Substitutions in a minibinder against a DUF6362 domain-containing protein

The target was a DUF6362 domain-containing protein from Stappiaceae.

Target sequence: MLPNTPEEILDRLIEATEIIAVTGKGDGPRKLFSAWPDYRRKIAKRRRGFPPSAISRAEEAITWFSLVEDPDSRRALQFEVMCKAGGGKFSRICEKYGWKRTTVASRNRAILKKLAEKGAAWPYAEVSQERSEAARPEVRSCGA

Starting minibinder, 86 residues: MSDDDDDDDEMEEFLDYFDALLDIFDRILERIADGDATPEEILAEMESDFDELMSSLSPEEYFRDYLPILRRLMSRLIVKELAKRQ

Here is the predicted structure of the unmutated complex.
């Protein structure tokens, strides 16, 4: 099912990141995720494997970052997703790079909203109720 | 020596490669949309671009195990997209 809300987009991005971390991990070095002490615990609480449909969703979702054209905005979203997937602290990332956490978090939410509107799987998704009922590609241009 | 862990710098370095993979993915999608290349030409270009990027990766980079997974997932999407358009 195509995601339609910012929350669904975020969940899909987190899921994809978790799958990559599990799939790429052997018992070898895991320095990328070693700073996420809760990551092992989070993975162990989730199933060892992901269902095949989750793998397919991960394939689709990992490329959605490319739809964020502004590189700085994309990077901020990527950090938040990695922190949520691996248990790191996004506030610490924000502190390190001099970002105001509330400003970046609000921007990330706006990005997720745009991704929900345009996602790779539904650029022409039927919003037929909206189109047939509203006829308002011009709602924002109401002369305000 | 920094007593902040360097994991944030390592995450940033990983994300630099992730972004580069995404840039390749986007360029290949544009090449498909242009419609003037065969699927074999598209796939060969994609693999060449991915190989060139991965060759810049130090063999000792800890995230080198994750990037091939990302590459494989993007490649599968490209194959699916080619199948839809051809």
């Amino acid at each position: 099912m195509l995601p339609n809300t910012p929350e669904e987009i975020l969940d899909r991005l987190i899921e994809a990141t978790e799958i990559i971390a599990v799939t790429g991990k052997g018992d070898g070095p895991r320095k990328l995720f070693s700073a996420w002490p809760d990551y092992r615990r989070k993975i162990a609480k989730r199933r060892r494997g992901f269902p095949p449909s989750a793998i397919s969703r991960a394939e689709e979702a990992i490329t959605w970052f490319s739809l964020v054209e502004d590189p700085d905005s994309r990077r901020a979203l990527q950090f938040e997703v990695m922190c949520k997937a691996g248990g790191g602290k996004f506030s610490r990332i924000c502190e390190k790079y001099g970002w105001k956490r509330t400003t970046v978090a609000s921007r990330n939410r706006a990005i997720l909203k745009k991704l929900a509107e345009k996602g790779a799987a539904w650029p022409y998704a039927e919003v037929s109720q909206e189109r047939s009922e509203a006829a308002r590609p011009e709602v924002r241009s109401c002369g305000a | 020596m920094s007593d902040d862990d360097d994991d944030d710098d390592e995450m940033e370095e990983f994300l630099d490669y992730f972004d580069a993979l995404l840039d390749i993915f986007d360029r290949i999608l544009e090449r498909i949309a242009d419609g003037d290349a065969t699927p074999e030409e598209i796939l060969a270009e994609m693999e060449s671009d991915f190989d060139e990027l991965m060759s810049s990766l130090s063999p000792e980079e800890y995230f080198r195990d994750y990037l091939p997974i990302l590459r494989r997932l993007m490649s599968r999407l490209i194959v699916k997209e080619l199948a839809k358009r051809q």

Every structure and every statement about binding here came from prediction, not measurement.

The first candidate changed the binder's D to Y at position 8, E to K at 12, L to Y at 22 and F to M at 25. Compared with the starting design, it showed a large predicted loss of affinity. All four sat on helix 1, where D8 had paired with target R92, E12 had hydrogen-bonded to target Y97, and L22 and F25 had covered target F65, S66 and T63. The variant could not be placed reliably, but a lysine replacing an acid near the target's basic residues was one plausible liability.

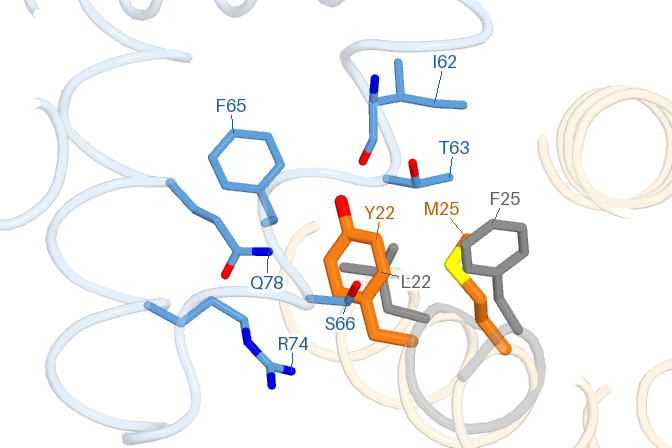
L to Y at 22 and F to M at 25, overlaid on the earlier pose near target T63, F65 and S66, with old side chains gray, new ones orange and target residues blue. Only one of the repeated predictions is pictured each time, with dashes for its possible hydrogen bonds; the text counts only contacts that most of the models share.

The next candidate, with D to I at position 7 and F to N at 18, was expected to bind more weakly than the starting design. Binder D7 had rested against target A35, and F18 against target I62 and F65. The new arrangement was uncertain, though a small polar amide seemed a poor partner for that hydrophobic pair.

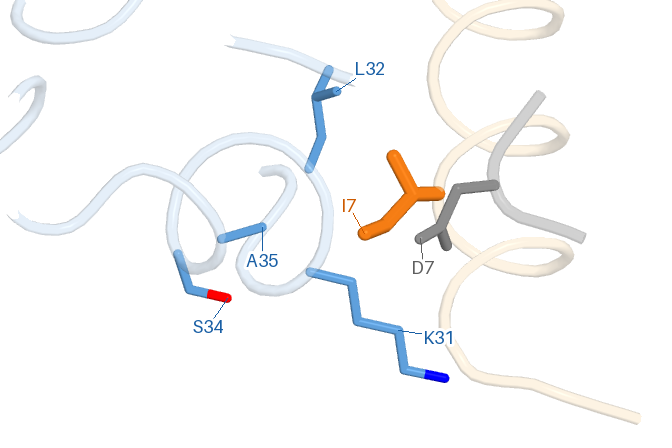
D to I at 7, with target K31, L32, S34 and A35.

Carrying D to Q at position 5, M to L at 11, F to G at 14 and D to W at 19, the binder formed a much weaker predicted interaction. Its M11 and F14 had shared target M82, while D19 had made salt bridges to target R74 and R75 and a hydrogen bond to Q78. No dependable structure emerged, but glycine offered no side chain for packing and tryptophan no charge for the arginines.

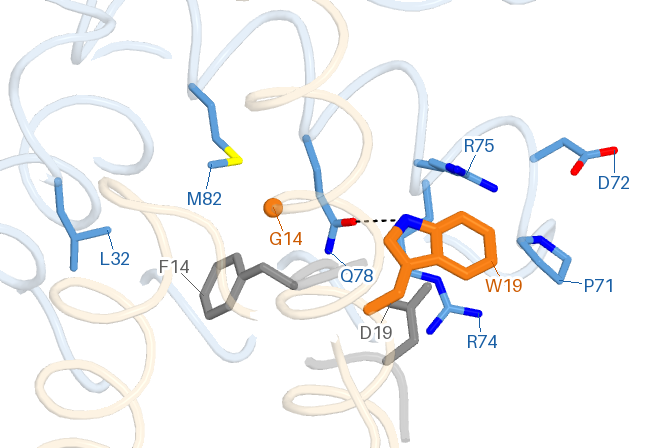
D to W at 19 and F to G at 14, with target L32, R74, R75, Q78 and M82.

Substituting D to S at position 9, L to Q at 22, I to L at 69 and R to H at 76 brought a steep predicted loss of affinity. Binder D9 and R76 had formed salt bridges with target K96 and E59, and I69, on helix 3, had lain over target T23 and G24. The placement was unresolved, although neither serine nor a mostly neutral histidine was likely to replace those charge pairs.

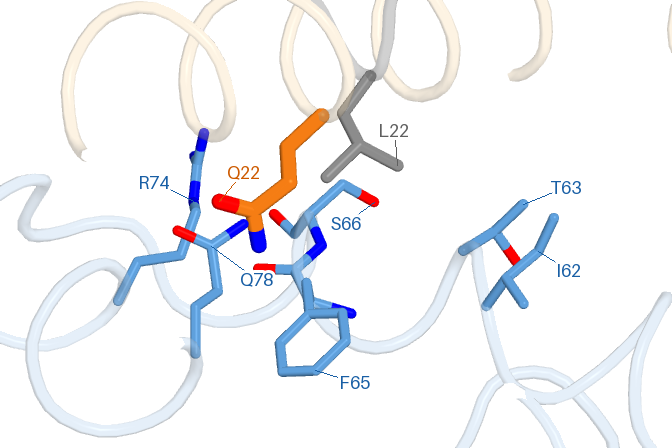
L to Q at 22, overlaid on the earlier pose near target I62, F65 and S66.

The variant with E to M at position 12, D to S at 19, Y to Q at 62 and D to L at 65 was predicted to bind less well than the starting design. It gave up the carboxylates facing target Y97, R74 and R75, along with a loop tyrosine that had leaned on target L32. Binder D65 had only grazed target G24. Without a trustworthy model, the cost could not be apportioned.

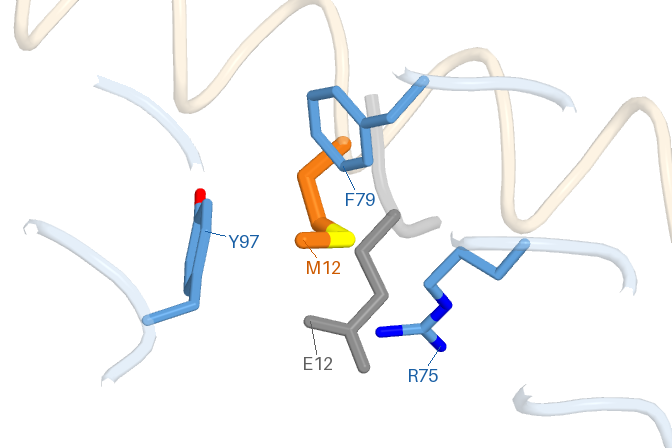
E to M at 12, with target R75, F79 and Y97.

With I to V at position 69 and L to M at 73, the modelled interaction was far stronger than that of the starting design. On binder helix 3, the smaller valine kept target T23 and exchanged G24 for I20. The methionine retained target E59 and I62 and also reached I20. Binder M74 gained target I62, while L77 lost target T63. A shorter side chain beside a more flexible one presumably let the helix settle onto these isoleucines, though neither substitution was tested alone. This became the best design so far and the basis of the next candidate.

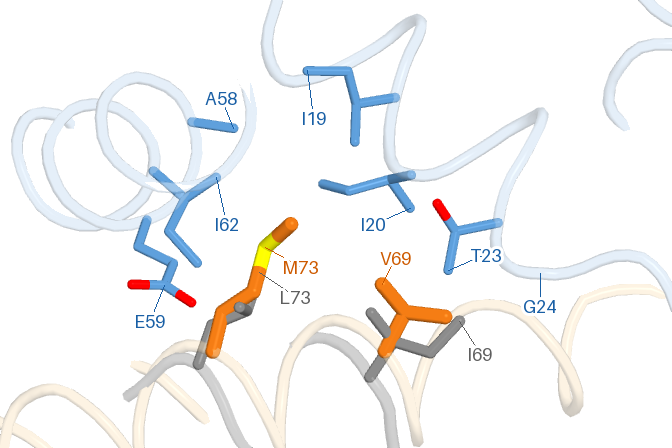
I to V at 69 and L to M at 73, with target I20, T23, E59 and I62.

A candidate with Y to Q at position 62 and K to R at 80 showed a large drop in computed affinity against the best design so far. Binder Y62 had by then been lying against target P29 and K31, whereas glutamine only brushed P29. Arginine kept the charge of K80 but not its salt bridge to target E59. The binder shifted, and its M11 and M74 lost their hold on target L32 and I62, respectively.

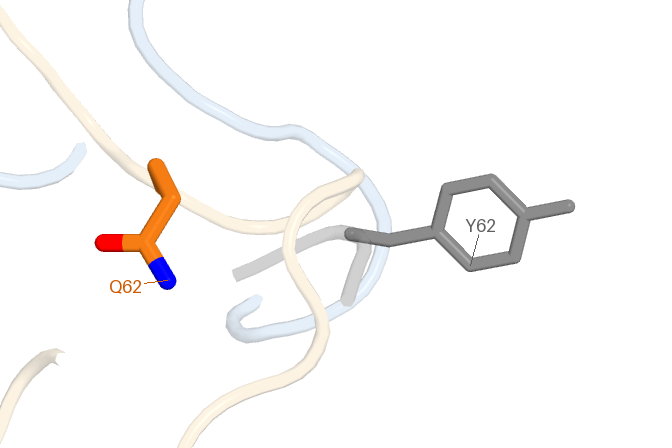
Y to Q at 62, with the old binder overlaid on the new pose and no target residue near enough to draw.

The variant carrying Y to D at position 66 and M to T at 73 was expected to bind far more weakly. Binder Y66 had nestled among target I20, A21, G24, L32 and F33 and hydrogen-bonded to R30. Aspartate made no lasting contact, threonine kept only target I20, and the binder docked differently. Stripping so much nonpolar surface from helix 3 probably removed an anchor.

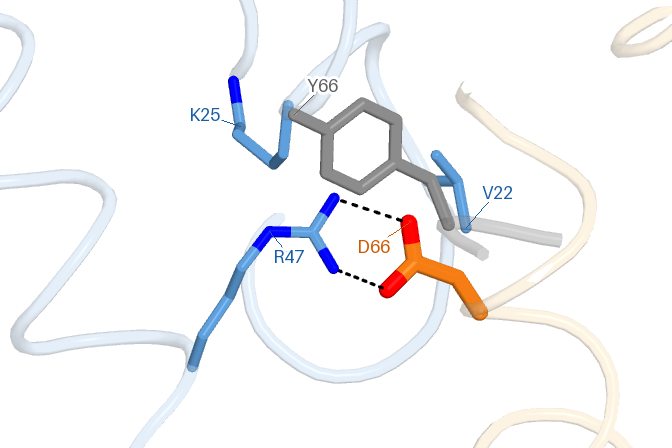
Y to D at 66, with the old binder overlaid on the new pose, near target V22, K25 and R47.

Bearing D to E at position 19, L to I at 22, D to T at 26 and L to D at 70, the binder made a much weaker predicted interaction. Its L70 had lain against target I20 and I62, and D26 had hydrogen-bonded to target S66. The prediction settled on no clear pose. Glutamate at least preserved the charge at 19, whereas an acid at 70 would probably have been costly to bury against isoleucines.

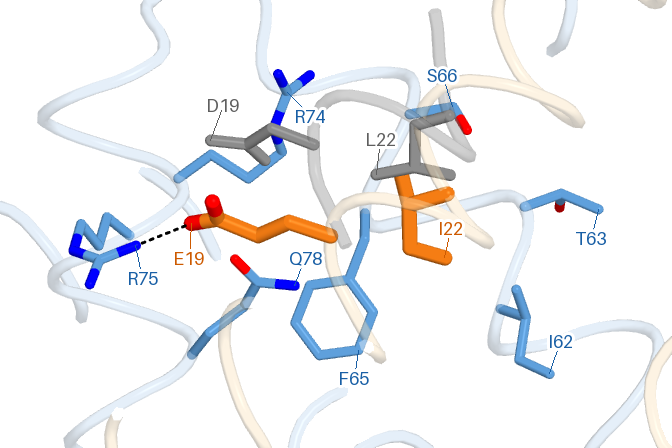
L to I at 22 and D to E at 19, with target F65, S66, R74, R75 and Q78.

Changing D to I at position 4, E to Q at 10, L to M at 15 and K to R at 80 gave a large predicted loss of affinity. The methionine kept the leucine's packing against target R75, Q78, F79 and M82, but not the backbone hydrogen bond to R75. In a shifted pose, binder positions 4 and 10 left the target, and arginine at 80 again failed to form the salt bridge with target E59, suggesting that charge alone was insufficient there.

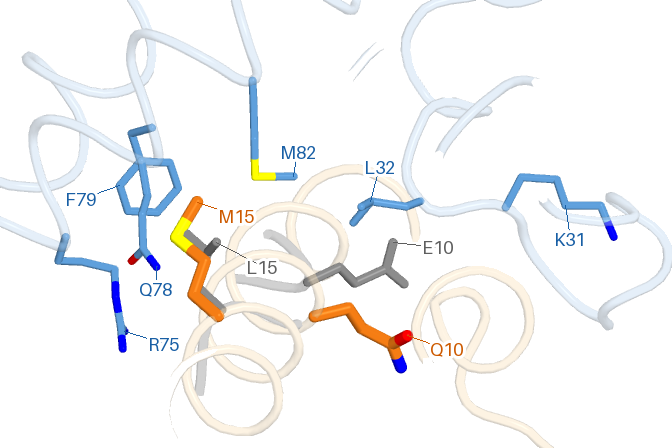
L to M at 15 and E to Q at 10, with target K31, R75, F79 and M82.

The candidate with D to A at position 9 and Y to E at 62 was predicted to bind more weakly than the best design so far. Alanine dropped the salt bridge to target K96, and glutamate lay against target R30 instead of P29 and K31. As the binder shifted, its E12 took over K96 but surrendered the hydrogen bond to target Y97, so the compensation was apparently incomplete.

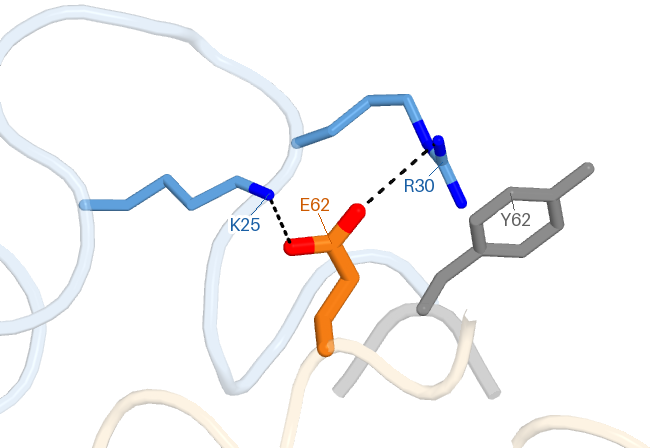
Y to E at 62, with the old binder overlaid on the new pose, near target K25 and R30.

With D to G at position 16 and Y to A at 62, the computed interaction was far weaker. Glycine abolished the salt bridge to target R75 and may also have loosened helix 1. Alanine touched target L32 in place of P29 and K31. The binder moved, bringing its F18 onto target F79 and M82 but detaching its D8 and D9 from target K96.

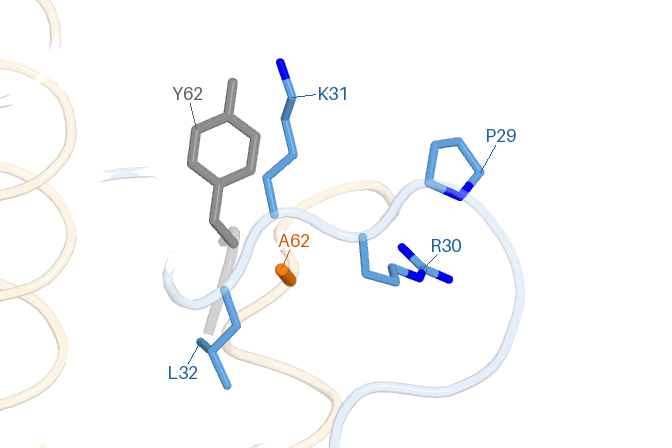
Y to A at 62, with target P29, R30, K31 and L32.

Substituting E to V at position 12 and D to Y at 19 led to a sharp fall in predicted affinity. Binder E12 had lain along target F79 and hydrogen-bonded to Y97, and D19 had engaged target R74, R75 and Q78. The complex was too uncertain to read, but valine could not supply that hydrogen bond, nor tyrosine the salt bridges.

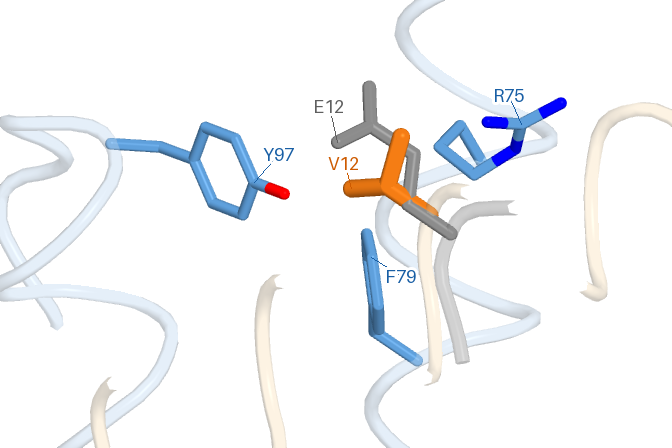
E to V at 12, overlaid on the earlier pose near target R75, F79 and Y97.

The variant with E to Q at position 10, M to L at 11, D to P at 19 and R to M at 76 was expected to bind much less tightly. Binder M11 had stretched across target L32, F79, M82 and G87. No reliable placement was found. The substitutions at 19 and 76 removed the charges paired with the target's arginines and E59, and proline probably disturbed helix 1 as well.

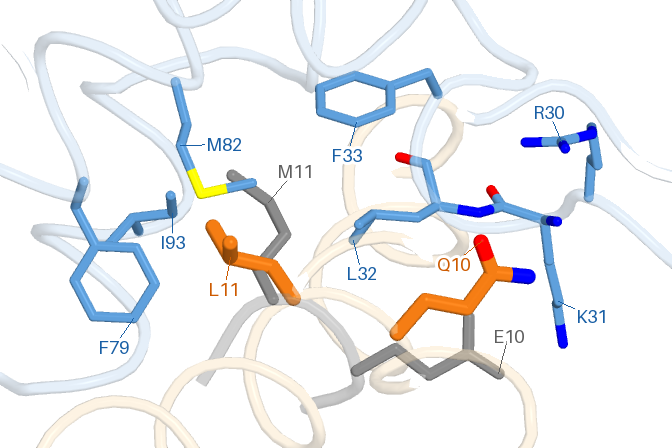
M to L at 11 and E to Q at 10, overlaid on the earlier pose near target K31, L32, F79 and M82.

Carrying E to I at position 12, D to T at 19, F to T at 25 and K to S at 80, the binder formed a far weaker predicted interaction. It had shed the groups that bonded to target Y97, R74, R75 and E59, and the ring that covered target T63. Its position was poorly defined, and three new beta-branched residues may also have destabilized helix 1.

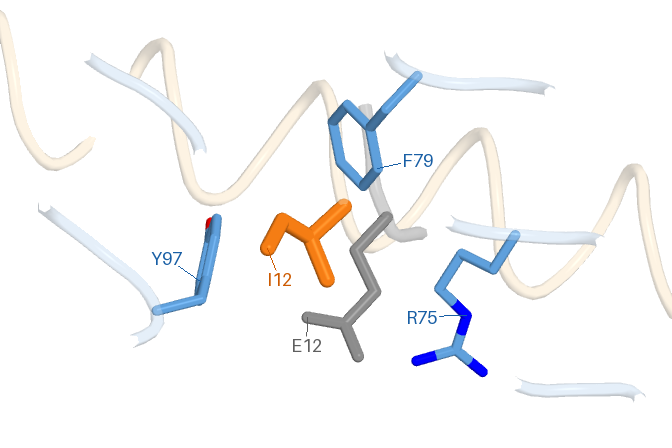
E to I at 12, with target R75, F79 and Y97.

A candidate with L to M at position 15 and L to F at 70 showed a large modelled loss of affinity. The binder adopted a different pose, in which the methionine kept target F79 but traded R75, Q78 and M82 for I93 and K96. The phenylalanine held target I20 and lost I62. Both substitutions were hydrophobic, so the difficulty presumably lay in shape.

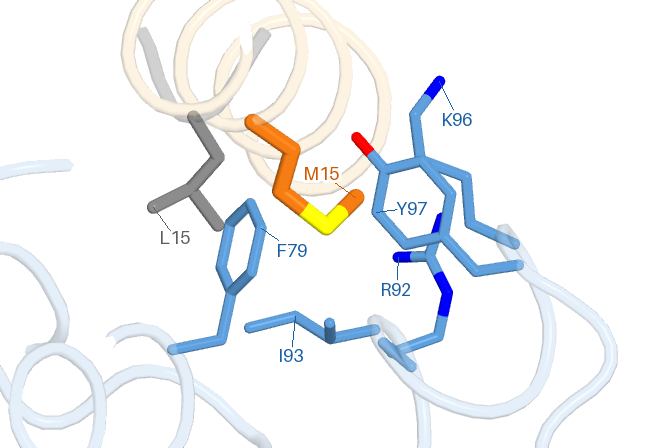
L to M at 15, with the old binder overlaid on the new pose, near target F79, I93 and K96.

The variant with F to L at position 18, F to Y at 25, D to N at 51 and P to K at 68 was predicted to bind more strongly than the best design so far. Leucine kept the contact with target F65, and tyrosine that with T63, while binder positions 51 and 68 made no persistent contact before or after. Binder D4 took over the salt bridge to target R92 from D8, L22 settled onto target T63, and M73 and M74 lost target I62. These exchanges did not clearly explain the gain, although removing a proline may have steadied helix 3. All four substitutions were carried forward.

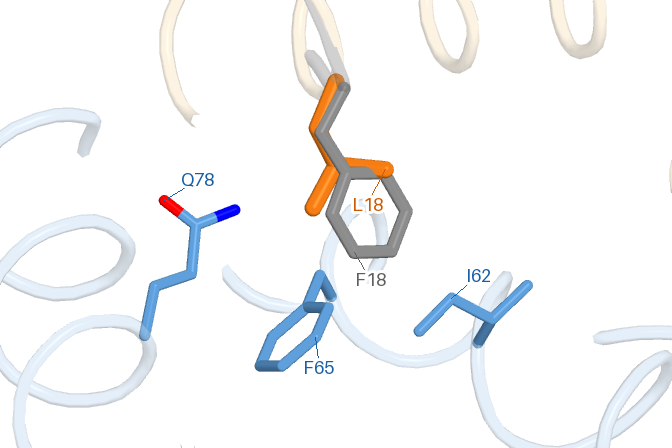
F to L at 18, with target I62, F65 and Q78.

With E to Q at position 12, L to T at 18, Y to P at 62 and V to N at 69, the predicted interaction was much weaker than that of the best design so far. Glutamine still touched target Y97 but without the hydrogen bond, threonine let go of target F65, and proline left target P29. Asparagine exchanged packing on target I20 and T23 for a hydrogen bond to the I20 backbone. The binder shifted, and that bond apparently did not repay the lost nonpolar contacts.

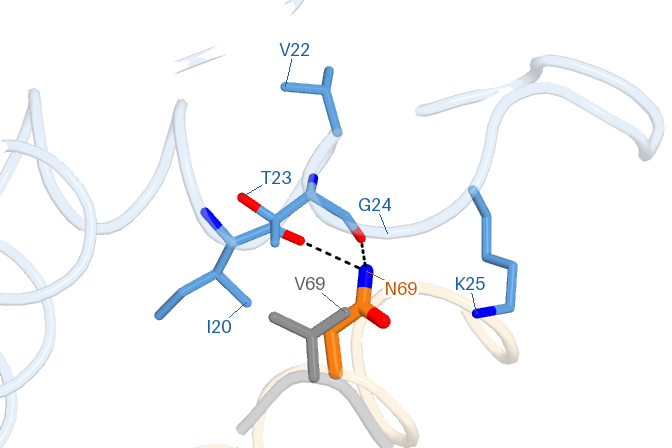
V to N at 69, with target I20, T23 and G24.

The best design overall, predicted to bind far more strongly than the start and with a confidently modelled interface, carried F to L at position 18, F to Y at 25, D to N at 51, P to K at 68, I to V at 69 and L to M at 73.

Final sequence: MSDDDDDDDEMEEFLDYLDALLDIYDRILERIADGDATPEEILAEMESDFNELMSSLSPEEYFRDYLKVLRRMMSRLIVKELAKRQ

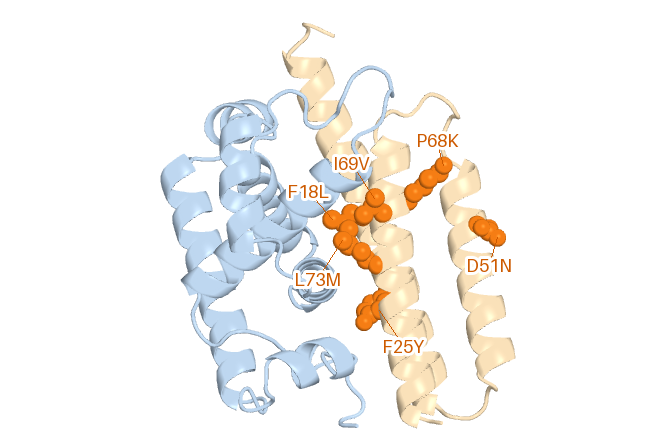
The final complex, with the target pale blue, the binder pale orange and the side chains that differ from the start as orange spheres.

Because the substitutions always came in groups, the preferences at single positions remained inferences. On binder helix 1, the predictions favored acids at 4, 9, 16 and 19 facing target R92, K96, R75 and R74, with glutamate at 12 for target Y97. Between them they favored hydrophobic M11, F14 and L15 over target L32, F79 and M82, leucine or phenylalanine at 18 for target F65, leucine at 22, and an aromatic ring at 25 for target T63.

On the binder's loop and helix 3, they favored tyrosine at 62 by target P29, tyrosine at 66 by target L32 and F33, and V69, L70 and M73 around target I20, with R76 and K80 paired to target E59. They argued against small polar or charged residues at 18, 66, 69, 70 and 73, and against replacing E12, D19 or Y62, since every candidate that did so lost predicted affinity. Even conservative substitutions, such as methionine at 15 or arginine at 80, appeared only in candidates predicted to bind more weakly.